The starting design is an antibody Fv modelled against the endodeoxyribonuclease RusA. Everything here, structures and outcomes alike, comes from calculation, so a change in binding is always a prediction and never a measurement.

The target sequence is: MKEQIKQLPEFNTVKITYTVFFGSKRKIDISNVCSIVDKYFCDALVELGKLPDDNYDYIQEVNYRYGGIDKDNPRVEITLE

The starting design is: VH: QVQLVQSGAEVKKPGSSVKVSCKASGGSIFSIYNSWVRQAPGQGLEWMGWINDFSGKRNYAQKFQGRVIITADESSNTAYMELNSLKSEDTAVYYCAKHFLVLYLGGENYLDIIIGIWGQGTMVTVSS VL: DIVLTQTPLSLPVSLGDQASISCRSSQSVLDSNGNSGFHWYLQKPGQSPKLLIYKVSIRASGVPDRFSGSGSGTDFTLKISRVEAEDLGVYFCSQTTDSYIVTFGAGTKLELK

Backbone model:
Amino acid sequence: MKEQIKQLPEFNTVKITYTVFFGSKRKIDISNVCSIVDKYFCDALVELGKLPDDNYDYIQEVNYRYGGIDKDNPRVEITLE
Amino acid sequence: QVQLVQSGAEVKKPGSSVKVSCKASGGSIFSIYNSWVRQAPGQGLEWMGWINDFSGKRNYAQKFQGRVIITADESSNTAYMELNSLKSEDTAVYYCAKHFLVLYLGGENYLDIIIGIWGQGTMVTVSS
Amino acid sequence: DIVLTQTPLSLPVSLGDQASISCRSSQSVLDSNGNSGFHWYLQKPGQSPKLLIYKVSIRASGVPDRFSGSGSGTDFTLKISRVEAEDLGVYFCSQTTDSYIVTFGAGTKLELK
């Protein structure tokens, strides 16, 4: 994850959306997955200097979404707008 | 949601310059890259360049290098595209557009930069 | 520079037809896994372009599931399972390089017979 974050530009403000694609039809709580990813991602953004801080001055909207089932490529997509 | 509203149509003479504005609402013009794309009448889409005004980084298509200047102003939440030394072949609709970025965790490990939201376009007509 | 070649340039259809539009890139931009910044846009008559599909196969928000994208390497396809009147317009493929240069295909006009 951190190597990908190093490639990001610097932001002033950002809206973040986490979209989860599951590898199976077993039902898992989206909020449990997304909250964990959100914590580590935002910490890494600040640590690597891509965002000044992770409070509401800089991250003003966070969304968690179900992306569907993708057996070949289970993943979390992180969209920055 | 984020909306991009551009300045009105302009008629210009050859050799002059034009500066098109693009005001964002519902989000910051500064948050991600902004691109400018033009479309001559009856033609396809032609990318001109982008800016990340927070970092000051710019990248212009080679065709427009030396003639285009892309800027942004945080206080007015507005991006600008200035095209100098206008010719009749610069007659086109000029679009501003806002990128979004996608990272992929658990799958493929690369960054994707995508034009997502487009302004309504600004017609610039260059005629003598 | 990347050149994107769309075929066909004009695609006459009847409503309810299946439609298929191809785009070929002059070179693969991303890694050997076939991952590229490859996208599709639709420009309806009198409107701005709008993102339809990004990263080859992911539908943008609000895009119906009759649209699907596929492909890898240098060859990419957009399919519409049942064409509706609102689908008419010009479809552009697009690719973003690893140096963030954006390229568009010439467009495919989807129009009624």

Residues are numbered sequentially along each chain, not by an antibody scheme. The heavy-chain CDR-H3 loop runs alongside the target's C-terminal strand, with L101, L103 and L105 forming backbone hydrogen bonds to target L80, I78 and V76. Its side chains also reach the target's N-terminal helix and the loop that follows. Heavy-chain I32, Y33 and F54, from CDR-H1 and CDR-H2, gather around that loop at target P9 to N12. The light chain contributes little.

The first mutant is heavy-chain N109M, in CDR-H3, where the asparagine lies against target Q4 and hydrogen-bonds to it. The calculation disfavors the change, and the starting design remains the current lead. No reliable pose emerges, so the new contacts are unknown. Methionine cannot reproduce the pairing of two amide side chains, which may explain the loss.

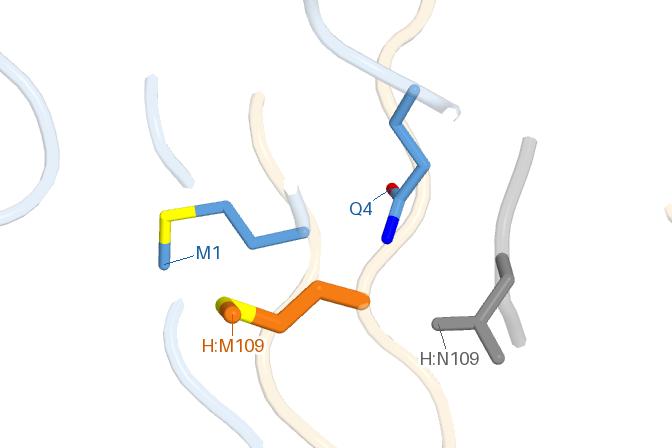
Heavy-chain N109M, laid onto the earlier pose near target M1 and Q4, with the old side chain in gray, the new one in orange and target residues in blue. Here and below, any dashes link polar atoms that lie close in one sampled model; the description keeps to bonds found in a majority of the models.

Light-chain I58H alters a CDR-L2 residue that only grazes target E77. Predicted binding is essentially unchanged, and the change is not kept. Histidine brushes target R75 and E77, probably too lightly for its chemistry to matter.

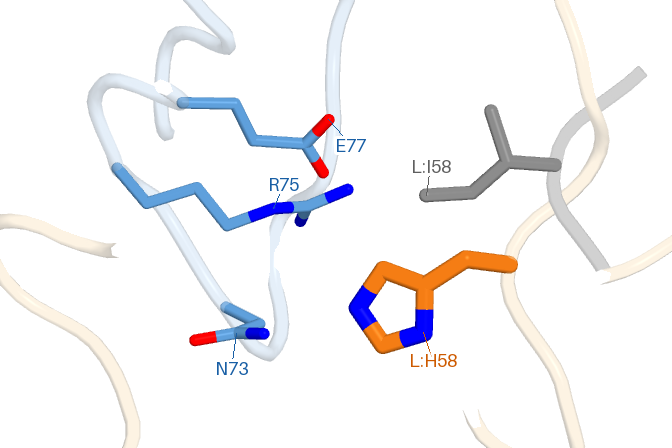
Light-chain I58H beside target N73, R75 and E77.

In heavy-chain S31N+L111V, the CDR-H1 serine skims target F11, T13 and E81, while the CDR-H3 leucine rests on target Q7 and L8. The mutant scores about level with the current lead, which stays. N31 hydrogen-bonds to both the backbone and side chain of target T13, but the shorter V111 holds only L8. A gain and a loss may cancel, or neither may count for much.

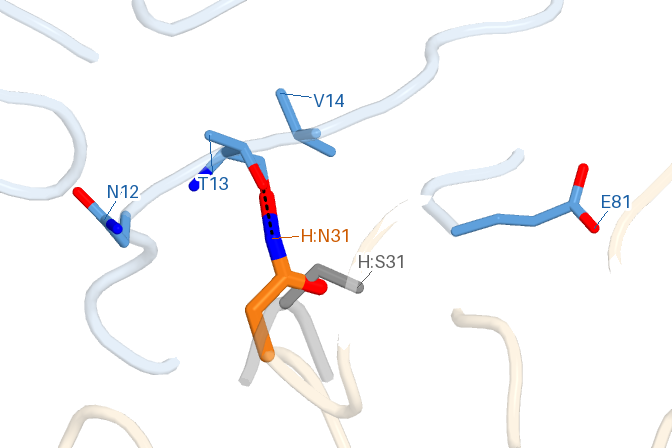
Heavy-chain S31N with target N12, T13, V14 and E81.

Heavy-chain S31G+F54L pairs another change at that serine with one in CDR-H2, where the phenylalanine covers target E10, F11 and N12. This mutant ranks lower and is dropped. G31 makes only faint contact, and L54 retains just target F11. The pose also shifts, and heavy-chain L101 and L103 lose some packing. Leucine may be a poor substitute for a broad ring against this loop, although the flexible glycine could also be responsible.

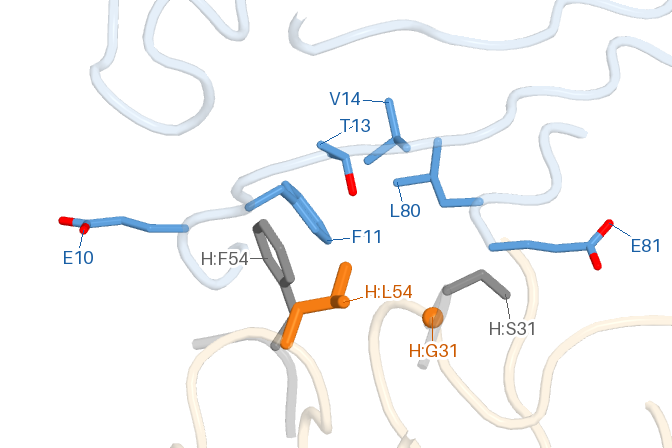
Heavy-chain S31G+F54L, with the old binder laid onto the new pose, near target E10, F11, T13 and E81.

The next mutant is heavy-chain L101R + light-chain Y100F. The leucine sits against target P9, F11 and L80, and the CDR-L3 tyrosine just reaches target Q7. Predicted binding is sharply reduced, and both changes are discarded. The model cannot place the complex with confidence. A charge in a nonpolar patch is the likelier cause, but the two changes are not separated.

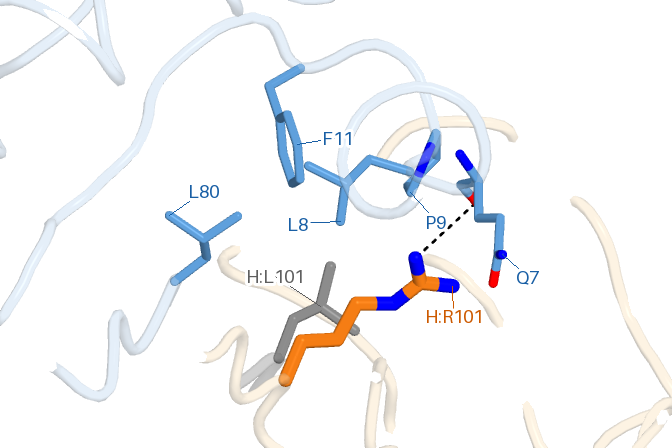
Heavy-chain L101R among target Q7, L8, P9, F11 and L80.

Heavy-chain L103R replaces a leucine that nestles among target Q4, L8 and L80, between helix and strand. It scores far below the current lead and is set aside. Again there is no dependable pose. Arginine is long and costly to strip of water, so it probably fits this largely hydrophobic site badly.

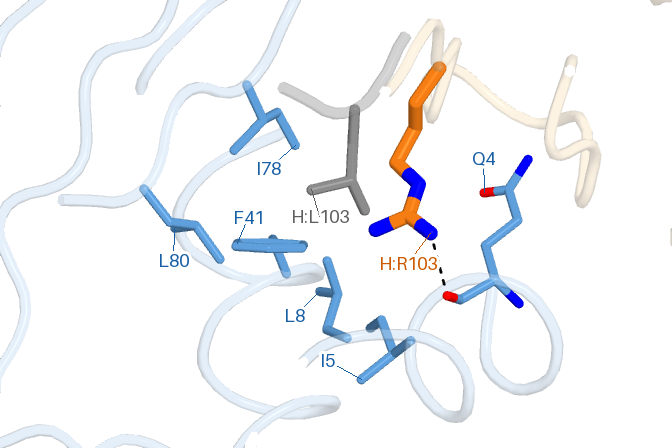
Heavy-chain L103R surrounded by target Q4, I5, L8, F41, I78 and L80.

Heavy-chain L101F changes the leucine that touches target P9, F11 and L80. The calculation favors it, and it becomes the current lead. F101 keeps the backbone bond to target L80 and packs against L8, P9 and F11. Light-chain Y54 and Y100 gain hydrogen bonds to target E77 and the Q7 backbone, respectively, while heavy-chain L105 trades target I78 for V37. The larger, wholly nonpolar side chain seems to fill the patch better.

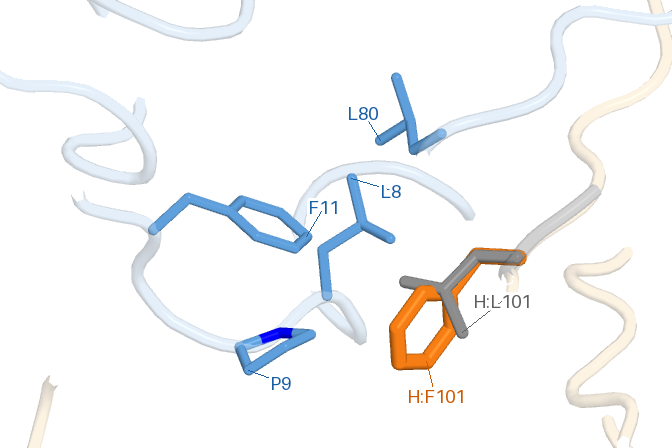
Heavy-chain L101F with target L8, P9, F11 and L80.

Heavy-chain I32Y+L111T involves an isoleucine lying on target F11, L80 and E81 and the leucine on target Q7 and L8. The predicted effect is strongly negative, so the current lead stands. Y32 contacts only E81. T111 touches Q7 and hydrogen-bonds to the target's Q4 backbone, but lets go of L8. Both positions give up hydrophobic contact, and either could account for the drop.

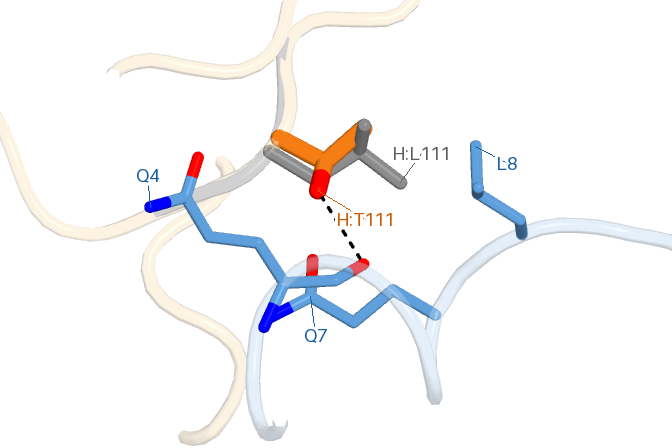
Heavy-chain L111T next to target Q4, Q7 and L8.

Heavy-chain V102Y+Y110T changes two CDR-H3 residues, a valine resting on target E77 and a tyrosine at the fringe of target Q4. The mutant ranks much lower and is not kept. Y102 adds a hydrogen bond to E77, and T110 has no lasting contact. Heavy-chain L103 loses target Q4 and I5, and heavy-chain N52 loses a bond to the target's E10 backbone. Either change may have disturbed how the loop sits, at a cost the new bond does not repay.

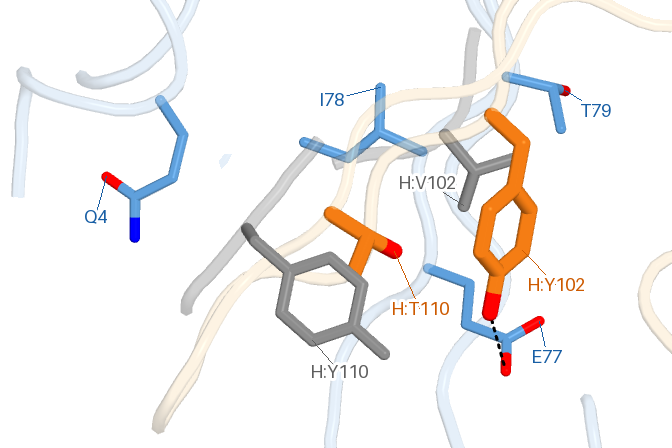
Heavy-chain V102Y+Y110T with target Q4, E77, I78 and T79.

In heavy-chain G26N+F100L, the CDR-H1 glycine has no consistent contact, and the CDR-H3 phenylalanine lies over target T79 and E81. Predicted binding is improved, and both changes join L101F in the current lead. The backbone of N26 hydrogen-bonds to target K15, while L100 packs on E81 alone. Asparagine may steady its loop in a useful shape, and the strand's polar face may not need a ring, but neither change is tested by itself.

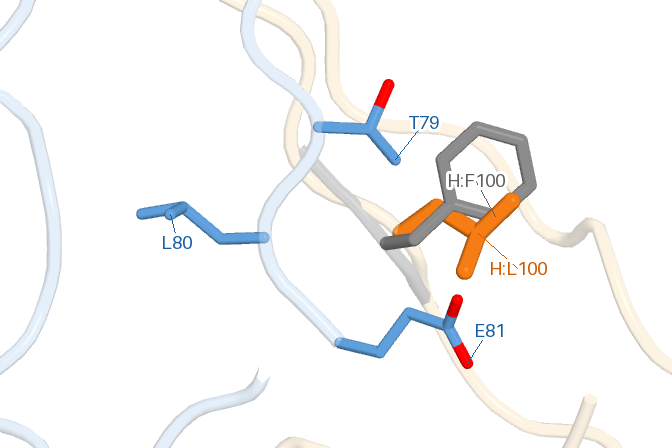
Heavy-chain F100L beside target T79, L80 and E81.

Heavy-chain N52R+L100K replaces a CDR-H2 asparagine lightly touching target P9 and E10, along with the leucine on target E81. The predicted effect is about neutral, and the current lead is retained. R52 leans on P9, K100 lies along target T79 and E81, and heavy-chain F54 loses its contact with E10. Neither positive charge shows a salt bridge to the nearby glutamates, which may be why there is no net gain.

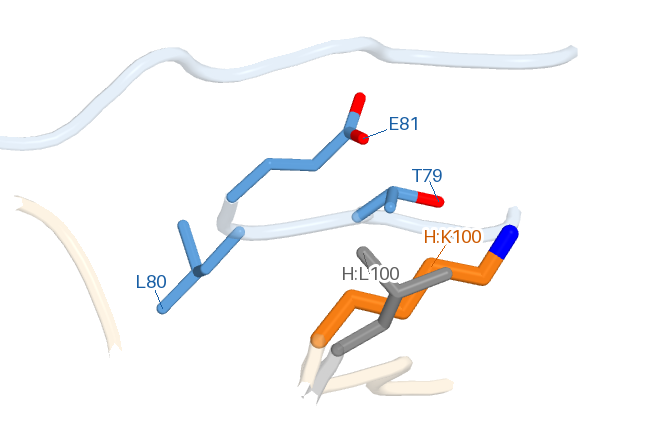
Heavy-chain L100K with target T79, L80 and E81.

Heavy-chain Y33L+F54Y alters the tyrosine on target P9 and the phenylalanine spanning target E10, F11 and N12. It scores above the current lead and takes its place. L33 scarcely meets P9, while Y54 keeps all three contacts. Light-chain Y100 now packs on P9, heavy-chain V102 reaches target T79, and heavy-chain N52 bonds to the E10 backbone again. The smaller residue at 33 may let its neighbors settle closer, and tyrosine may suit the partly polar loop, but the credit cannot be divided.

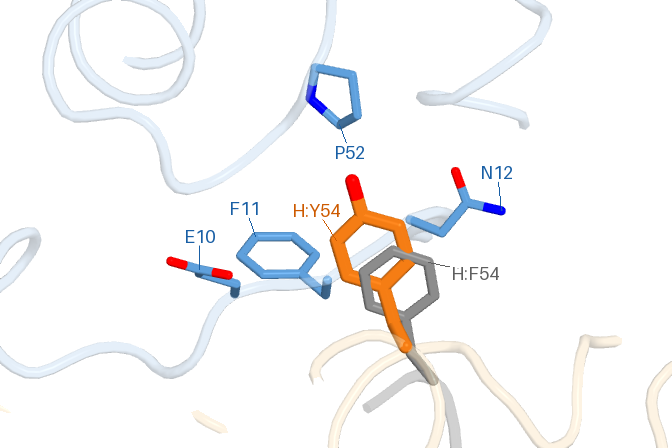
Heavy-chain F54Y against target E10, F11, N12 and P52.

Heavy-chain Y54F+Y104W restores phenylalanine at the position over target E10 to N12. It also changes a CDR-H3 tyrosine that packs on target R75 and E77 and whose backbone bonds to target Q4. The calculation disfavors the pair, and neither is adopted. F54 touches the same residues as before. W104 gains a hydrogen bond to E77 but lacks the one to Q4, and heavy-chain L103 slips from target Q4 and I5 toward I78. The bulkier ring may pull CDR-H3 off the helix, though the missing hydroxyl at 54 could contribute.

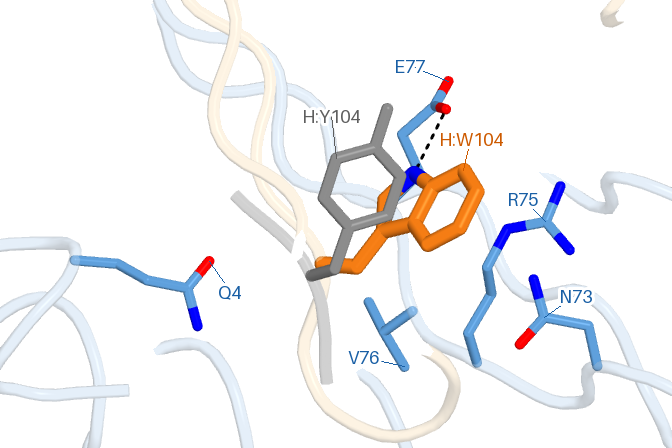
Heavy-chain Y104W with target Q4, R75, V76 and E77.

Heavy-chain F101Y adds a hydroxyl to the ring that rests on target L8 and P9 in the current lead. Predicted binding is greatly reduced, so phenylalanine stays. Y101 still touches both, reaches target F11 and keeps the backbone bond to L80, with a few contacts lost elsewhere. These differences hardly explain so large a drop. Burying a polar group in a nonpolar patch might, and would fit the results with leucine, phenylalanine and arginine here.

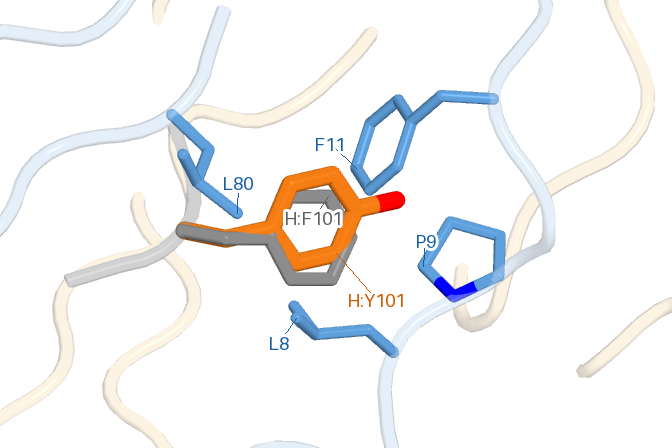
Heavy-chain F101Y near target L8, P9, F11 and L80.

Heavy-chain Y54Q + light-chain I58V changes the tyrosine on target E10, F11 and N12 and an isoleucine glancing off target N73, R75 and E77. The mutant ranks lower and is not carried forward. Q54 keeps those contacts and adds a bond to the N12 backbone, while V58 stays peripheral. Heavy-chain N52 loses its bond to target E10, and light-chain Y100 leaves target P9. Since light-chain position 58 tolerated histidine, losing the aromatic ring is the more plausible cause.

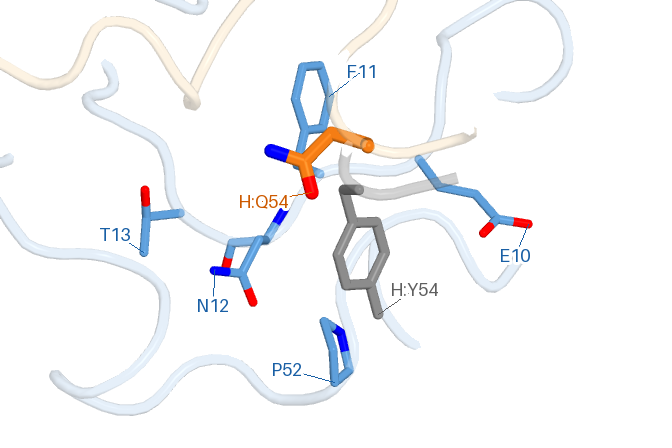
Heavy-chain Y54Q with target E10, F11, N12 and T13.

The best design overall carries heavy-chain G26N+Y33L+F54Y+F100L+L101F and the original light chain. It scores far above the start, and its interface is predicted with confidence.

The final design is: VH: QVQLVQSGAEVKKPGSSVKVSCKASNGSIFSILNSWVRQAPGQGLEWMGWINDYSGKRNYAQKFQGRVIITADESSNTAYMELNSLKSEDTAVYYCAKHLFVLYLGGENYLDIIIGIWGQGTMVTVSS VL: DIVLTQTPLSLPVSLGDQASISCRSSQSVLDSNGNSGFHWYLQKPGQSPKLLIYKVSIRASGVPDRFSGSGSGTDFTLKISRVEAEDLGVYFCSQTTDSYIVTFGAGTKLELK

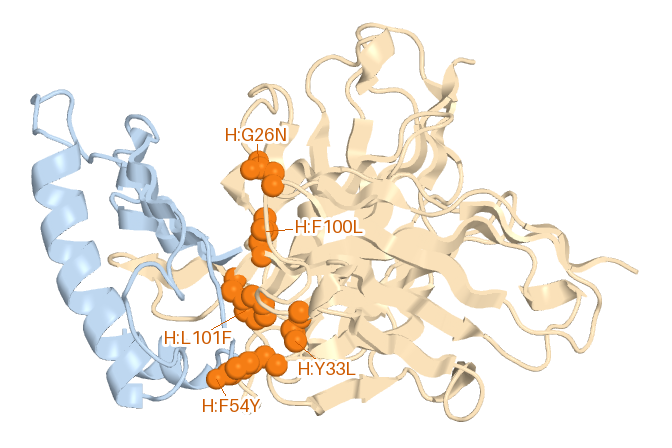
The whole final complex, with the target in pale blue, the binder in pale orange and side chains that differ from the start as orange spheres.

For this target, the predictions favor a CDR-H3 that pairs backbone to backbone with target V76, I78 and L80 and presents nonpolar side chains to the neighboring surface. Phenylalanine does best of those tried at heavy-chain 101, against target L8 and P9. Leucine suits heavy-chain 103, among target I5, L8, F41 and L80, and asparagine suits heavy-chain 109, opposite target Q4. Mutants with paired changes suggest, less firmly, an aromatic ring at heavy-chain 54, aliphatic residues at heavy-chain 32 and 111, and keeping heavy-chain V102 and Y104. Heavy-chain 100 and light-chain 58 appear more tolerant.

The predictions argue most strongly against a charge at heavy-chain 103 and a polar group at 101, even a single hydroxyl. They also give no reason to trade hydrophobic packing for an extra hydrogen bond, since several mutants gain such a bond and still rank lower.